Scientist: The target is the Culicoides protein CSON004099, possibly just one domain of it: MVTYEELFAKIEAHINKADKTKERKVPYSYTFKLTKDGNVIKSYFIDLKNLTYKVGEHPADCTITLDHELMVKLGTGAMKAADALSQDLVSIEGKVELVMALETFIGQLNA

The starting design is a minibinder of 79 residues: MTEEEKEDLAKLITFLVKQFLKIPKKNKKDRKRLAKVIEENFTKLKGEDKEFSKELEKILIEKARFDKELQNMIKRAAQ

The predicted pose of the binder on its target:
Amino acid sequence: MVTYEELFAKIEAHINKADKTKERKVPYSYTFKLTKDGNVIKSYFIDLKNLTYKVGEHPADCTITLDHELMVKLGTGAMKAADALSQDLVSIEGKVELVMALETFIGQLNA
Amino acid sequence: MTEEEKEDLAKLITFLVKQFLKIPKKNKKDRKRLAKVIEENFTKLKGEDKEFSKELEKILIEKARFDKELQNMIKRAAQ
Repeated sequence: MVTYEELFAKIEAHINKADKTKERKVPYSYTFKLTKDGNVIKSYFIDLKNLTYKVGEHPADCTITLDHELMVKLGTGAMKAADALSQDLVSIEGKVELVMALETFIGQLNA
Repeated sequence: MTEEEKEDLAKLITFLVKQFLKIPKKNKKDRKRLAKVIEENFTKLKGEDKEFSKELEKILIEKARFDKELQNMIKRAAQ
């Protein structure tokens, strides 16, 4: 079973390997607030425009709050984003439409 | 576009409509931005399957029953 810590370590590695000379397909920043039993246990800031990665809550274009196990299912492709959104399992703040771009990033991460 | 992909797009559009309804009417910038995204995706679905988009329109109009601007945008996109 992949943990959220392992998933975000993979995301950090992906960001560190990204070719800075190429145009960003997903040029947005996200803060993920991961919960367990409704309490935020960890947050990550992922800036895919500037290719930076930070632990913690930071201002972002789109802030997404969801259960830590759900995050793993979405990040590994075990669950579709459309299903999580339709089941009201995800709380989104900011530019909520940017959740659509995450499917592209997930595809890149798992390529 | 597969049937599954059309269903996923419909779920996404419905989610965006629900988010739109949470934006205060005084926040014209955010409403305008999200409305454009909803319209673009609805138009894409209509181009793929007109009958399916008509069924979705009925659902979305009911959800938007207290937001006239959103109702009008959905109706225009569905024409």

Where does it sit?

Colleague: Its first two helices cover a site running from the target's Lys80 to Met100. Leu85, Ile92, Val96 and Met100 offer hydrophobic surface, while Lys80, Asp83, Asp88, Lys95 and Glu97 supply charges. Here, residues numbered 80 or above are the target's, and lower numbers are the binder's. All structures and binding effects are computed, not measured, and may be mistaken. Each step is compared with the reference, the best design so far.

Scientist: The first step combines K11R, L16F, K18R and R33L. What do the original residues touch?

Colleague: On helix 1, Lys11 pairs with the target's Asp83 and rests on Ala82 and Ser86, Leu16 touches Glu97, and Lys18 pairs with Asp88. On helix 2, Arg33 lies against Lys95 and forms a salt bridge with Glu97.

Predicted affinity falls sharply. Phe16 gains hydrophobic contacts, but Leu33 loses hold of the target, Arg18 trades Asp88 for the Leu85 backbone, and Arg11 nears the like-charged Lys80. The lost salt bridges may matter, though no single replacement can be blamed.

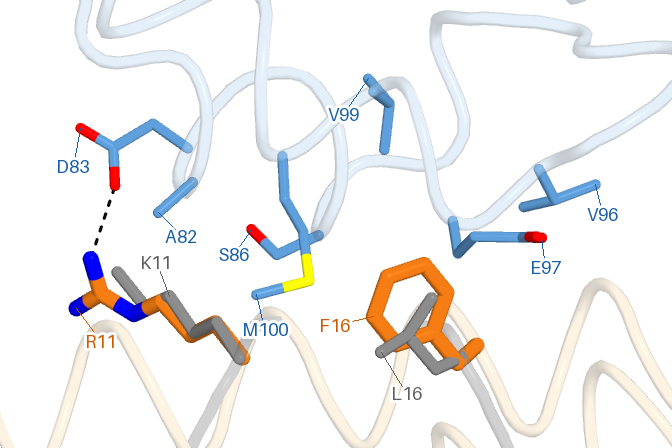
K11R and L16F near the target's Asp83, Val96 and Glu97, with old side chains gray, new ones orange and target residues blue. Dashes in these pictures mark polar contacts in a single prediction; a bond that most other predictions lack is treated as absent in the text.

Scientist: What about K11G, L12N, F15I and R33S together?

Colleague: Besides the charged pair at 11 and 33, this replaces Leu12, which touches the target's Met100, and Phe15, which lies on Leu85 and Ile92. It is expected to hurt badly. No reliable binding arrangement emerges, perhaps because salt bridges and hydrophobic surface are removed at once.

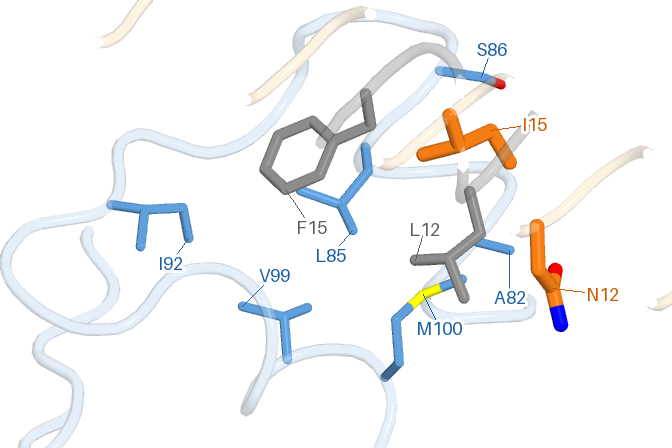
F15I and L12N with the target's Leu85, Ile92 and Met100.

Scientist: And R33F alone, exchanging the Glu97 salt bridge for an aromatic ring?

Colleague: Predicted affinity falls a long way. Phe33 touches the target's Glu97 but cannot pair with its charge, and the binder's Leu34 loses Val96. That suggests the arginine helps hold helix 2 in place.

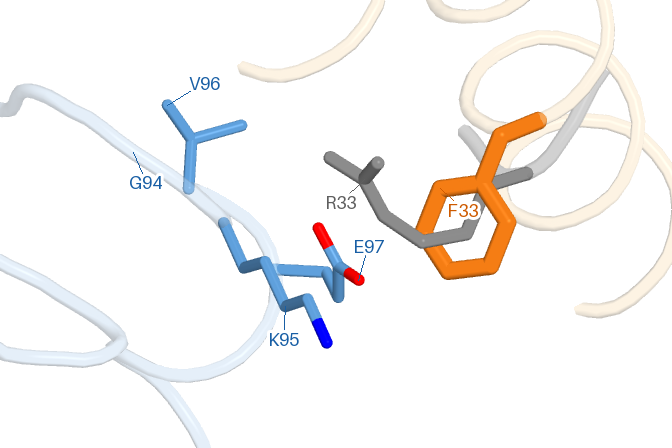
R33F beside the target's Lys95 and Glu97.

Scientist: F15W enlarges the ring that sits on the target's Leu85 and Ile92. How does it fare?

Colleague: It is expected to help, and becomes the reference. Trp15 keeps those contacts and reaches Val96 and Val99, probably covering more of the hydrophobic patch. Nearby, the binder's Leu12 moves from Met100 to Ala82, and Leu16 picks up Met100.

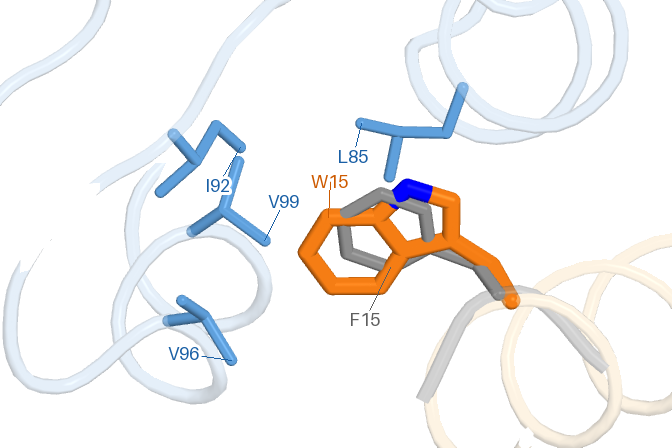
F15W among the target's Leu85, Ile92, Val96 and Val99.

Scientist: Next is Q19Y, where the glutamine rests on the target's Val96.

Colleague: There is a large fall in predicted affinity. Tyr19 still touches only Val96, while Trp15 loses Val99, Leu16 loses Met100, and Leu12 swings back from Ala82 to Met100. With these neighbors, the added ring seems to disturb the packing.

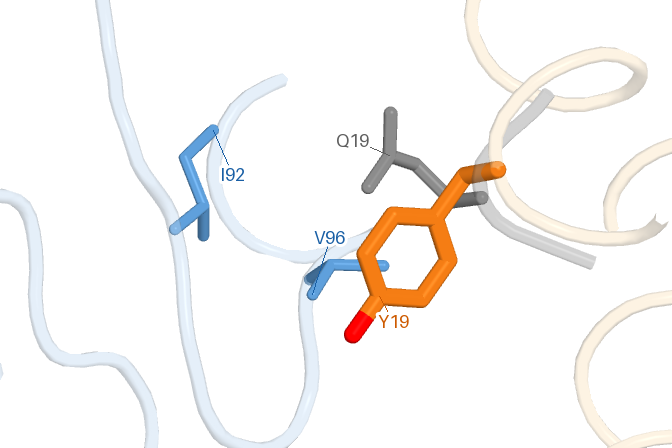
Q19Y near the target's Ile92 and Val96.

Scientist: Suppose we combine K11A, Q19R, R33P and L34N?

Colleague: Lys11 and Arg33 pair with the target's Asp83 and Glu97, and both Gln19 and Leu34 touch Val96. The combination is expected to hurt greatly, and the binder can no longer be placed with confidence. Lost charge pairs, a polar group at 34 and a proline within helix 2 could each contribute.

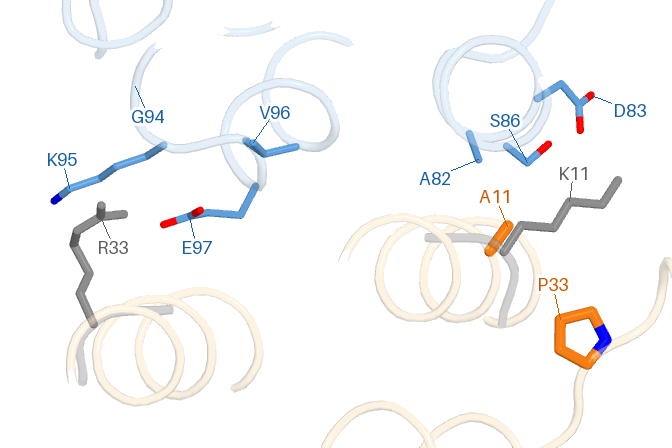
K11A and R33P with the target's Asp83, Lys95 and Glu97.

Scientist: How about E4I, K11L, L12D and K18Q, all on helix 1?

Colleague: Glu4, Lys11 and Lys18 form salt bridges with the target's Lys80, Asp83 and Asp88, and Leu12 touches Ala82. Predicted affinity falls steeply. The binder shifts: Ile4 and Leu11 only graze the target, Gln18 has no lasting contact, and Leu34 leaves Val96. Asp12 puts a charge against Met100, which is probably unfavorable, but the effects cannot be separated.

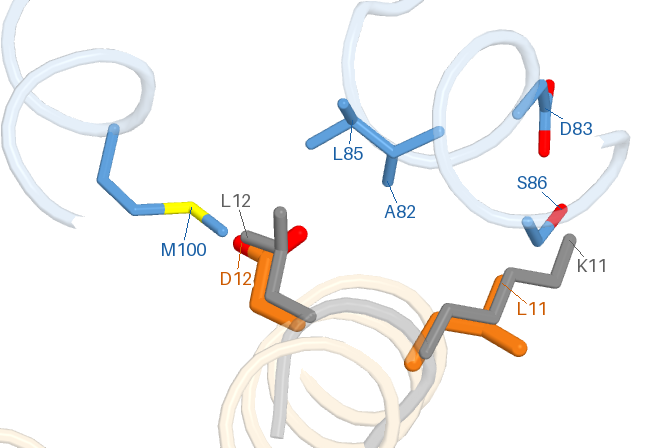
K11L and L12D near the target's Ala82, Asp83 and Met100.

Scientist: Asp8 pairs with the target's Lys80 and touches Ala82, but also sits near the like-charged Asp83. What does D8P do?

Colleague: It is expected to hurt a great deal. Pro8 scarcely reaches Ala82, Glu4 loses its own bridge to Lys80, and Lys11 and Leu12 come off Ala82. Proline lacks both the charge and the backbone hydrogen a helix needs, so it probably loosens this end of the interface.

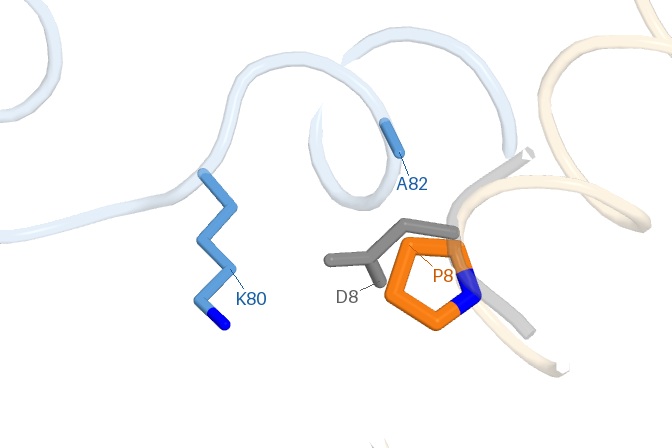
D8P beside the target's Lys80 and Ala82.

Scientist: Val37, on helix 2, lies against the target's Glu97. What happens with V37K?

Colleague: Predicted affinity falls. Lys37 touches Glu97 without forming a salt bridge. It may bring a flexible, charged chain without a compensating partner, though the contacts do not settle the cause.

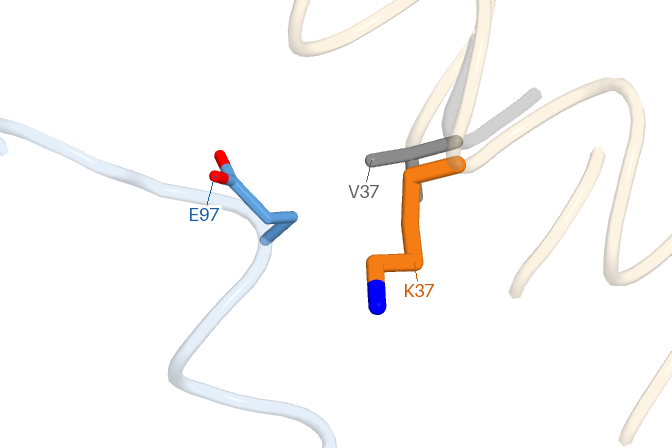
V37K next to the target's Glu97.

Scientist: R33Y replaces the arginine at the target's Lys95 and Glu97 with a ring that can hydrogen bond. What is the result?

Colleague: This is expected to hurt severely. Tyr33 does hydrogen bond to Glu97, but Leu34 loses Val96, as it does with phenylalanine, and the packing of Leu12 and Leu16 changes. A neutral hydrogen bond appears to be a poor substitute for the charge pair.

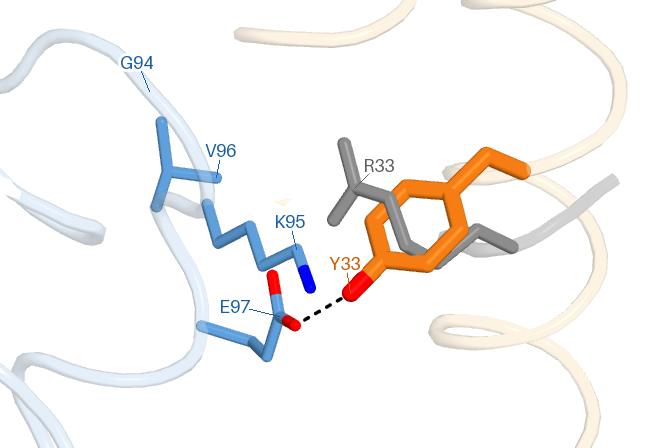
R33Y beside the target's Lys95 and Glu97.

Scientist: What of M73H? Met73 is on helix 4 and has no regular contact with the target.

Colleague: Predicted affinity is about the same, and the reference stays. His73 is also away from the interface, which probably explains the indifference.

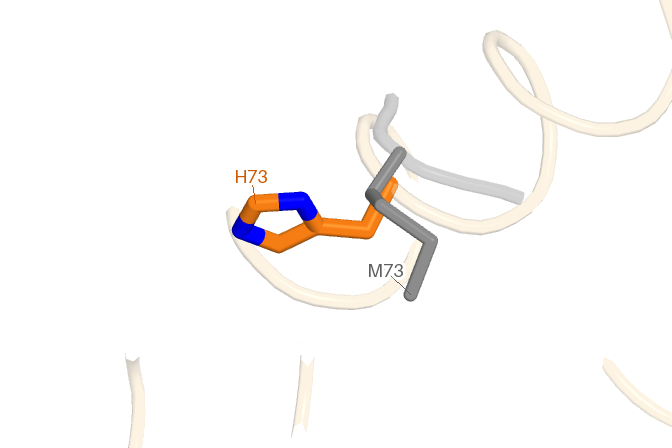
M73H, with no target residue close enough to be drawn.

Scientist: L12V shortens the side chain touching the target's Ala82. What follows?

Colleague: Predicted affinity rises, so Val12 joins Trp15 in the reference. Valine touches both Ala82 and Met100, whereas leucine tends to take one or the other. The compact side chain seems to fit better between them.

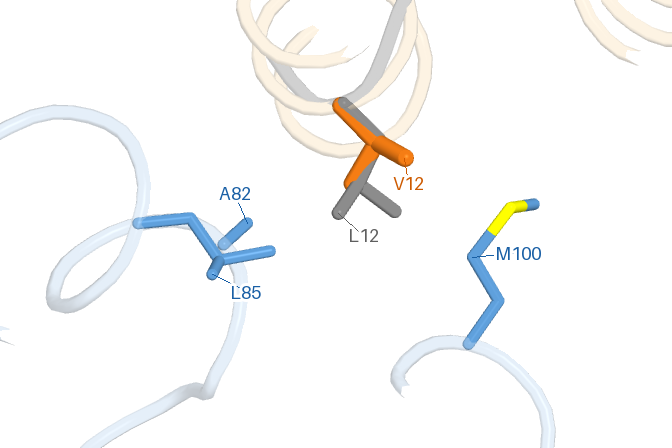
L12V with the target's Ala82, Leu85 and Met100.

Scientist: Now take W15V, L16Y, Q19Y and K36G together.

Colleague: Trp15 covers the target's Leu85, Ile92, Val96 and Val99. Leu16 touches Glu97 and Met100, Gln19 touches Val96, and Lys36 has no steady partner. The set is expected to help, and all of it enters the reference.

Val15 sits on Leu85 and Ser86, and Tyr16 on Val96 and Glu97. Tyr19 packs against Ile92 and Val96 and hydrogen bonds to the Ile92 backbone. Gly36 stays off the target, while Asp8 and Lys11 give up some packing but keep their salt bridges.

Scientist: Why would Q19Y behave differently here?

Colleague: Shrinking residue 15 may free the space by Ile92 that Tyr19 needs. That is an inference, since this step cannot credit any one replacement.

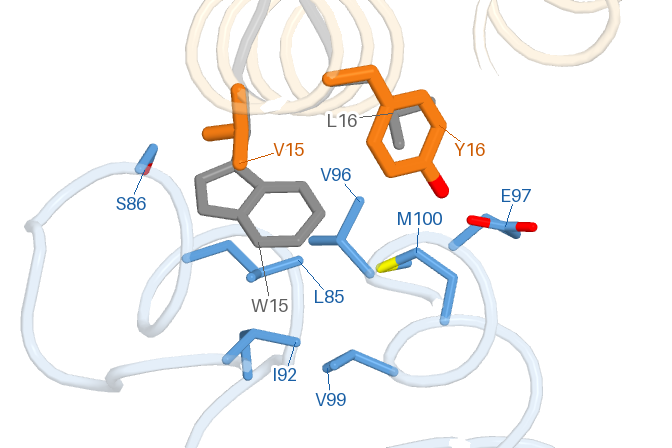
W15V and L16Y among the target's Leu85, Ser86, Ile92, Val96 and Glu97.

Scientist: Y16L puts leucine back where the tyrosine spans the target's Val96 and Glu97. How does that compare?

Colleague: Predicted affinity falls heavily. Leu16 keeps only Glu97, while Val12 loses Ala82 and Val15 loses Ser86. This isolates Tyr16 as important in this setting, probably because it covers Val96 and helps seat the helix.

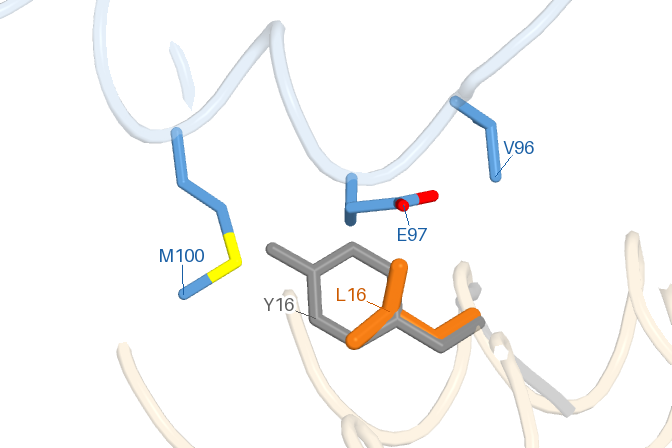
Y16L near the target's Val96, Glu97 and Met100.

Scientist: R33E reverses the charge of a residue that touches the target's Lys95 and pairs with Glu97. What is predicted?

Colleague: It is expected to hurt. Glu33 forms a salt bridge with Lys95 but sits near the negative Glu97. The repulsion likely offsets the new pairing.

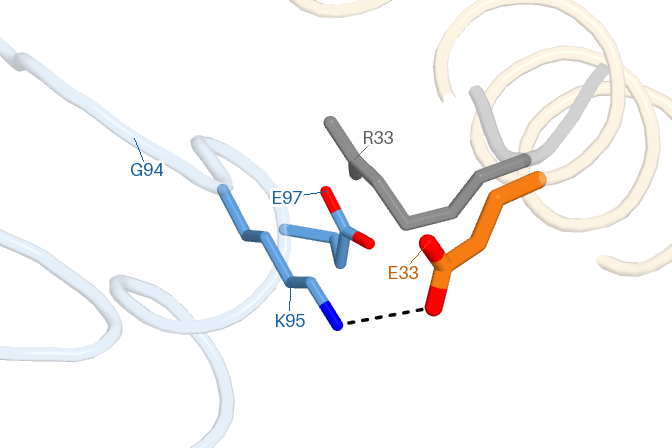
R33E with the target's Lys95 and Glu97.

Scientist: And K18Q by itself, at the lysine paired with the target's Asp88?

Colleague: Predicted affinity is essentially unchanged, so the reference keeps lysine. Gln18 makes no lasting contact. The bridge may add little because water competes for exposed charges.

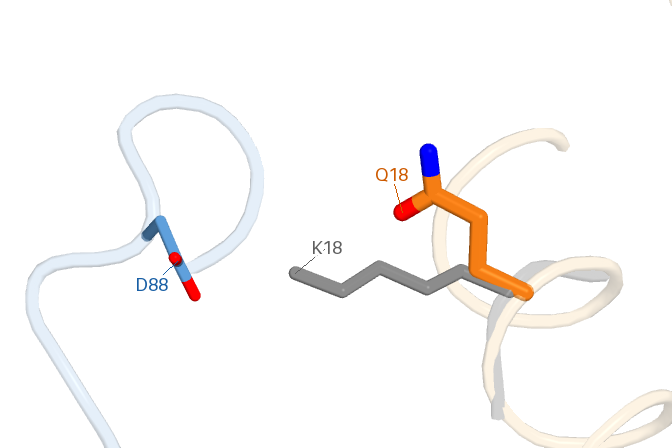
K18Q near the target's Asp88.

Scientist: K18I puts a hydrophobic side chain in place of that same Asp88 partner. What then?

Colleague: It is expected neither to help nor to hurt, and the reference stands. Ile18 does not engage the target either, which again suggests that this salt bridge is dispensable.

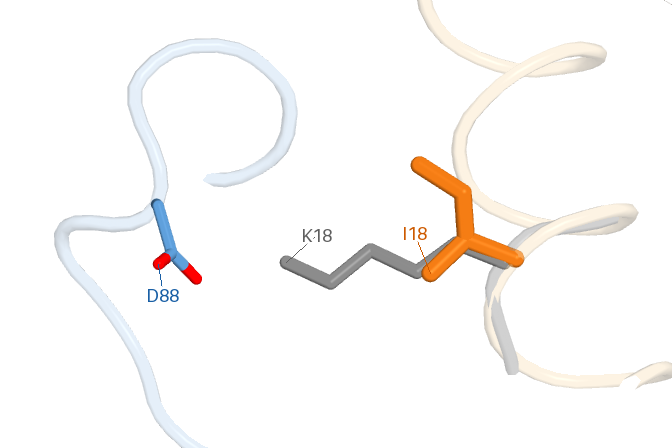
K18I near the target's Asp88.

Scientist: Which design is best overall?

Colleague: The one carrying L12V, F15V, L16Y, Q19Y and K36G relative to the start. Its predicted affinity is far higher, and its interface is modelled with confidence. Its sequence is: MTEEEKEDLAKVITVYVKYFLKIPKKNKKDRKRLAGVIEENFTKLKGEDKEFSKELEKILIEKARFDKELQNMIKRAAQ

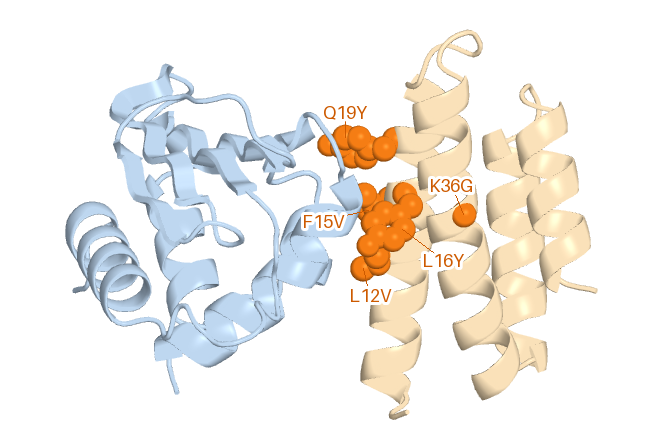
The whole final complex, with the target pale blue, the binder pale orange and side chains that differ from the start as orange spheres.

Scientist: So what does this target want from a binder?

Colleague: The predictions favor a closely fitted hydrophobic face on helix 1. Compact Val12 suits the target's Ala82 and Met100. Val15 rests on Leu85, Tyr16 covers Val96, and Tyr19 meets both the side chain and backbone of Ile92. These sizes seem interdependent: tryptophan at 15 improves on phenylalanine, but tyrosine at 19 is favored only in the combination containing Val15 and Tyr16.

Around that face, they favor arginine at 33 for the target's Glu97, with Leu34 and Val37 packing alongside. The best design also keeps Glu4 and Asp8 facing Lys80, and Lys11 facing Asp83, although those charges are not tested cleanly. Positions 18 and 73 look tolerant. The predictions argue against proline at 8, lysine at 37, aromatic or acidic residues at 33, leucine at 16 once Val15 and Tyr19 are present, and stripping several salt bridges at once.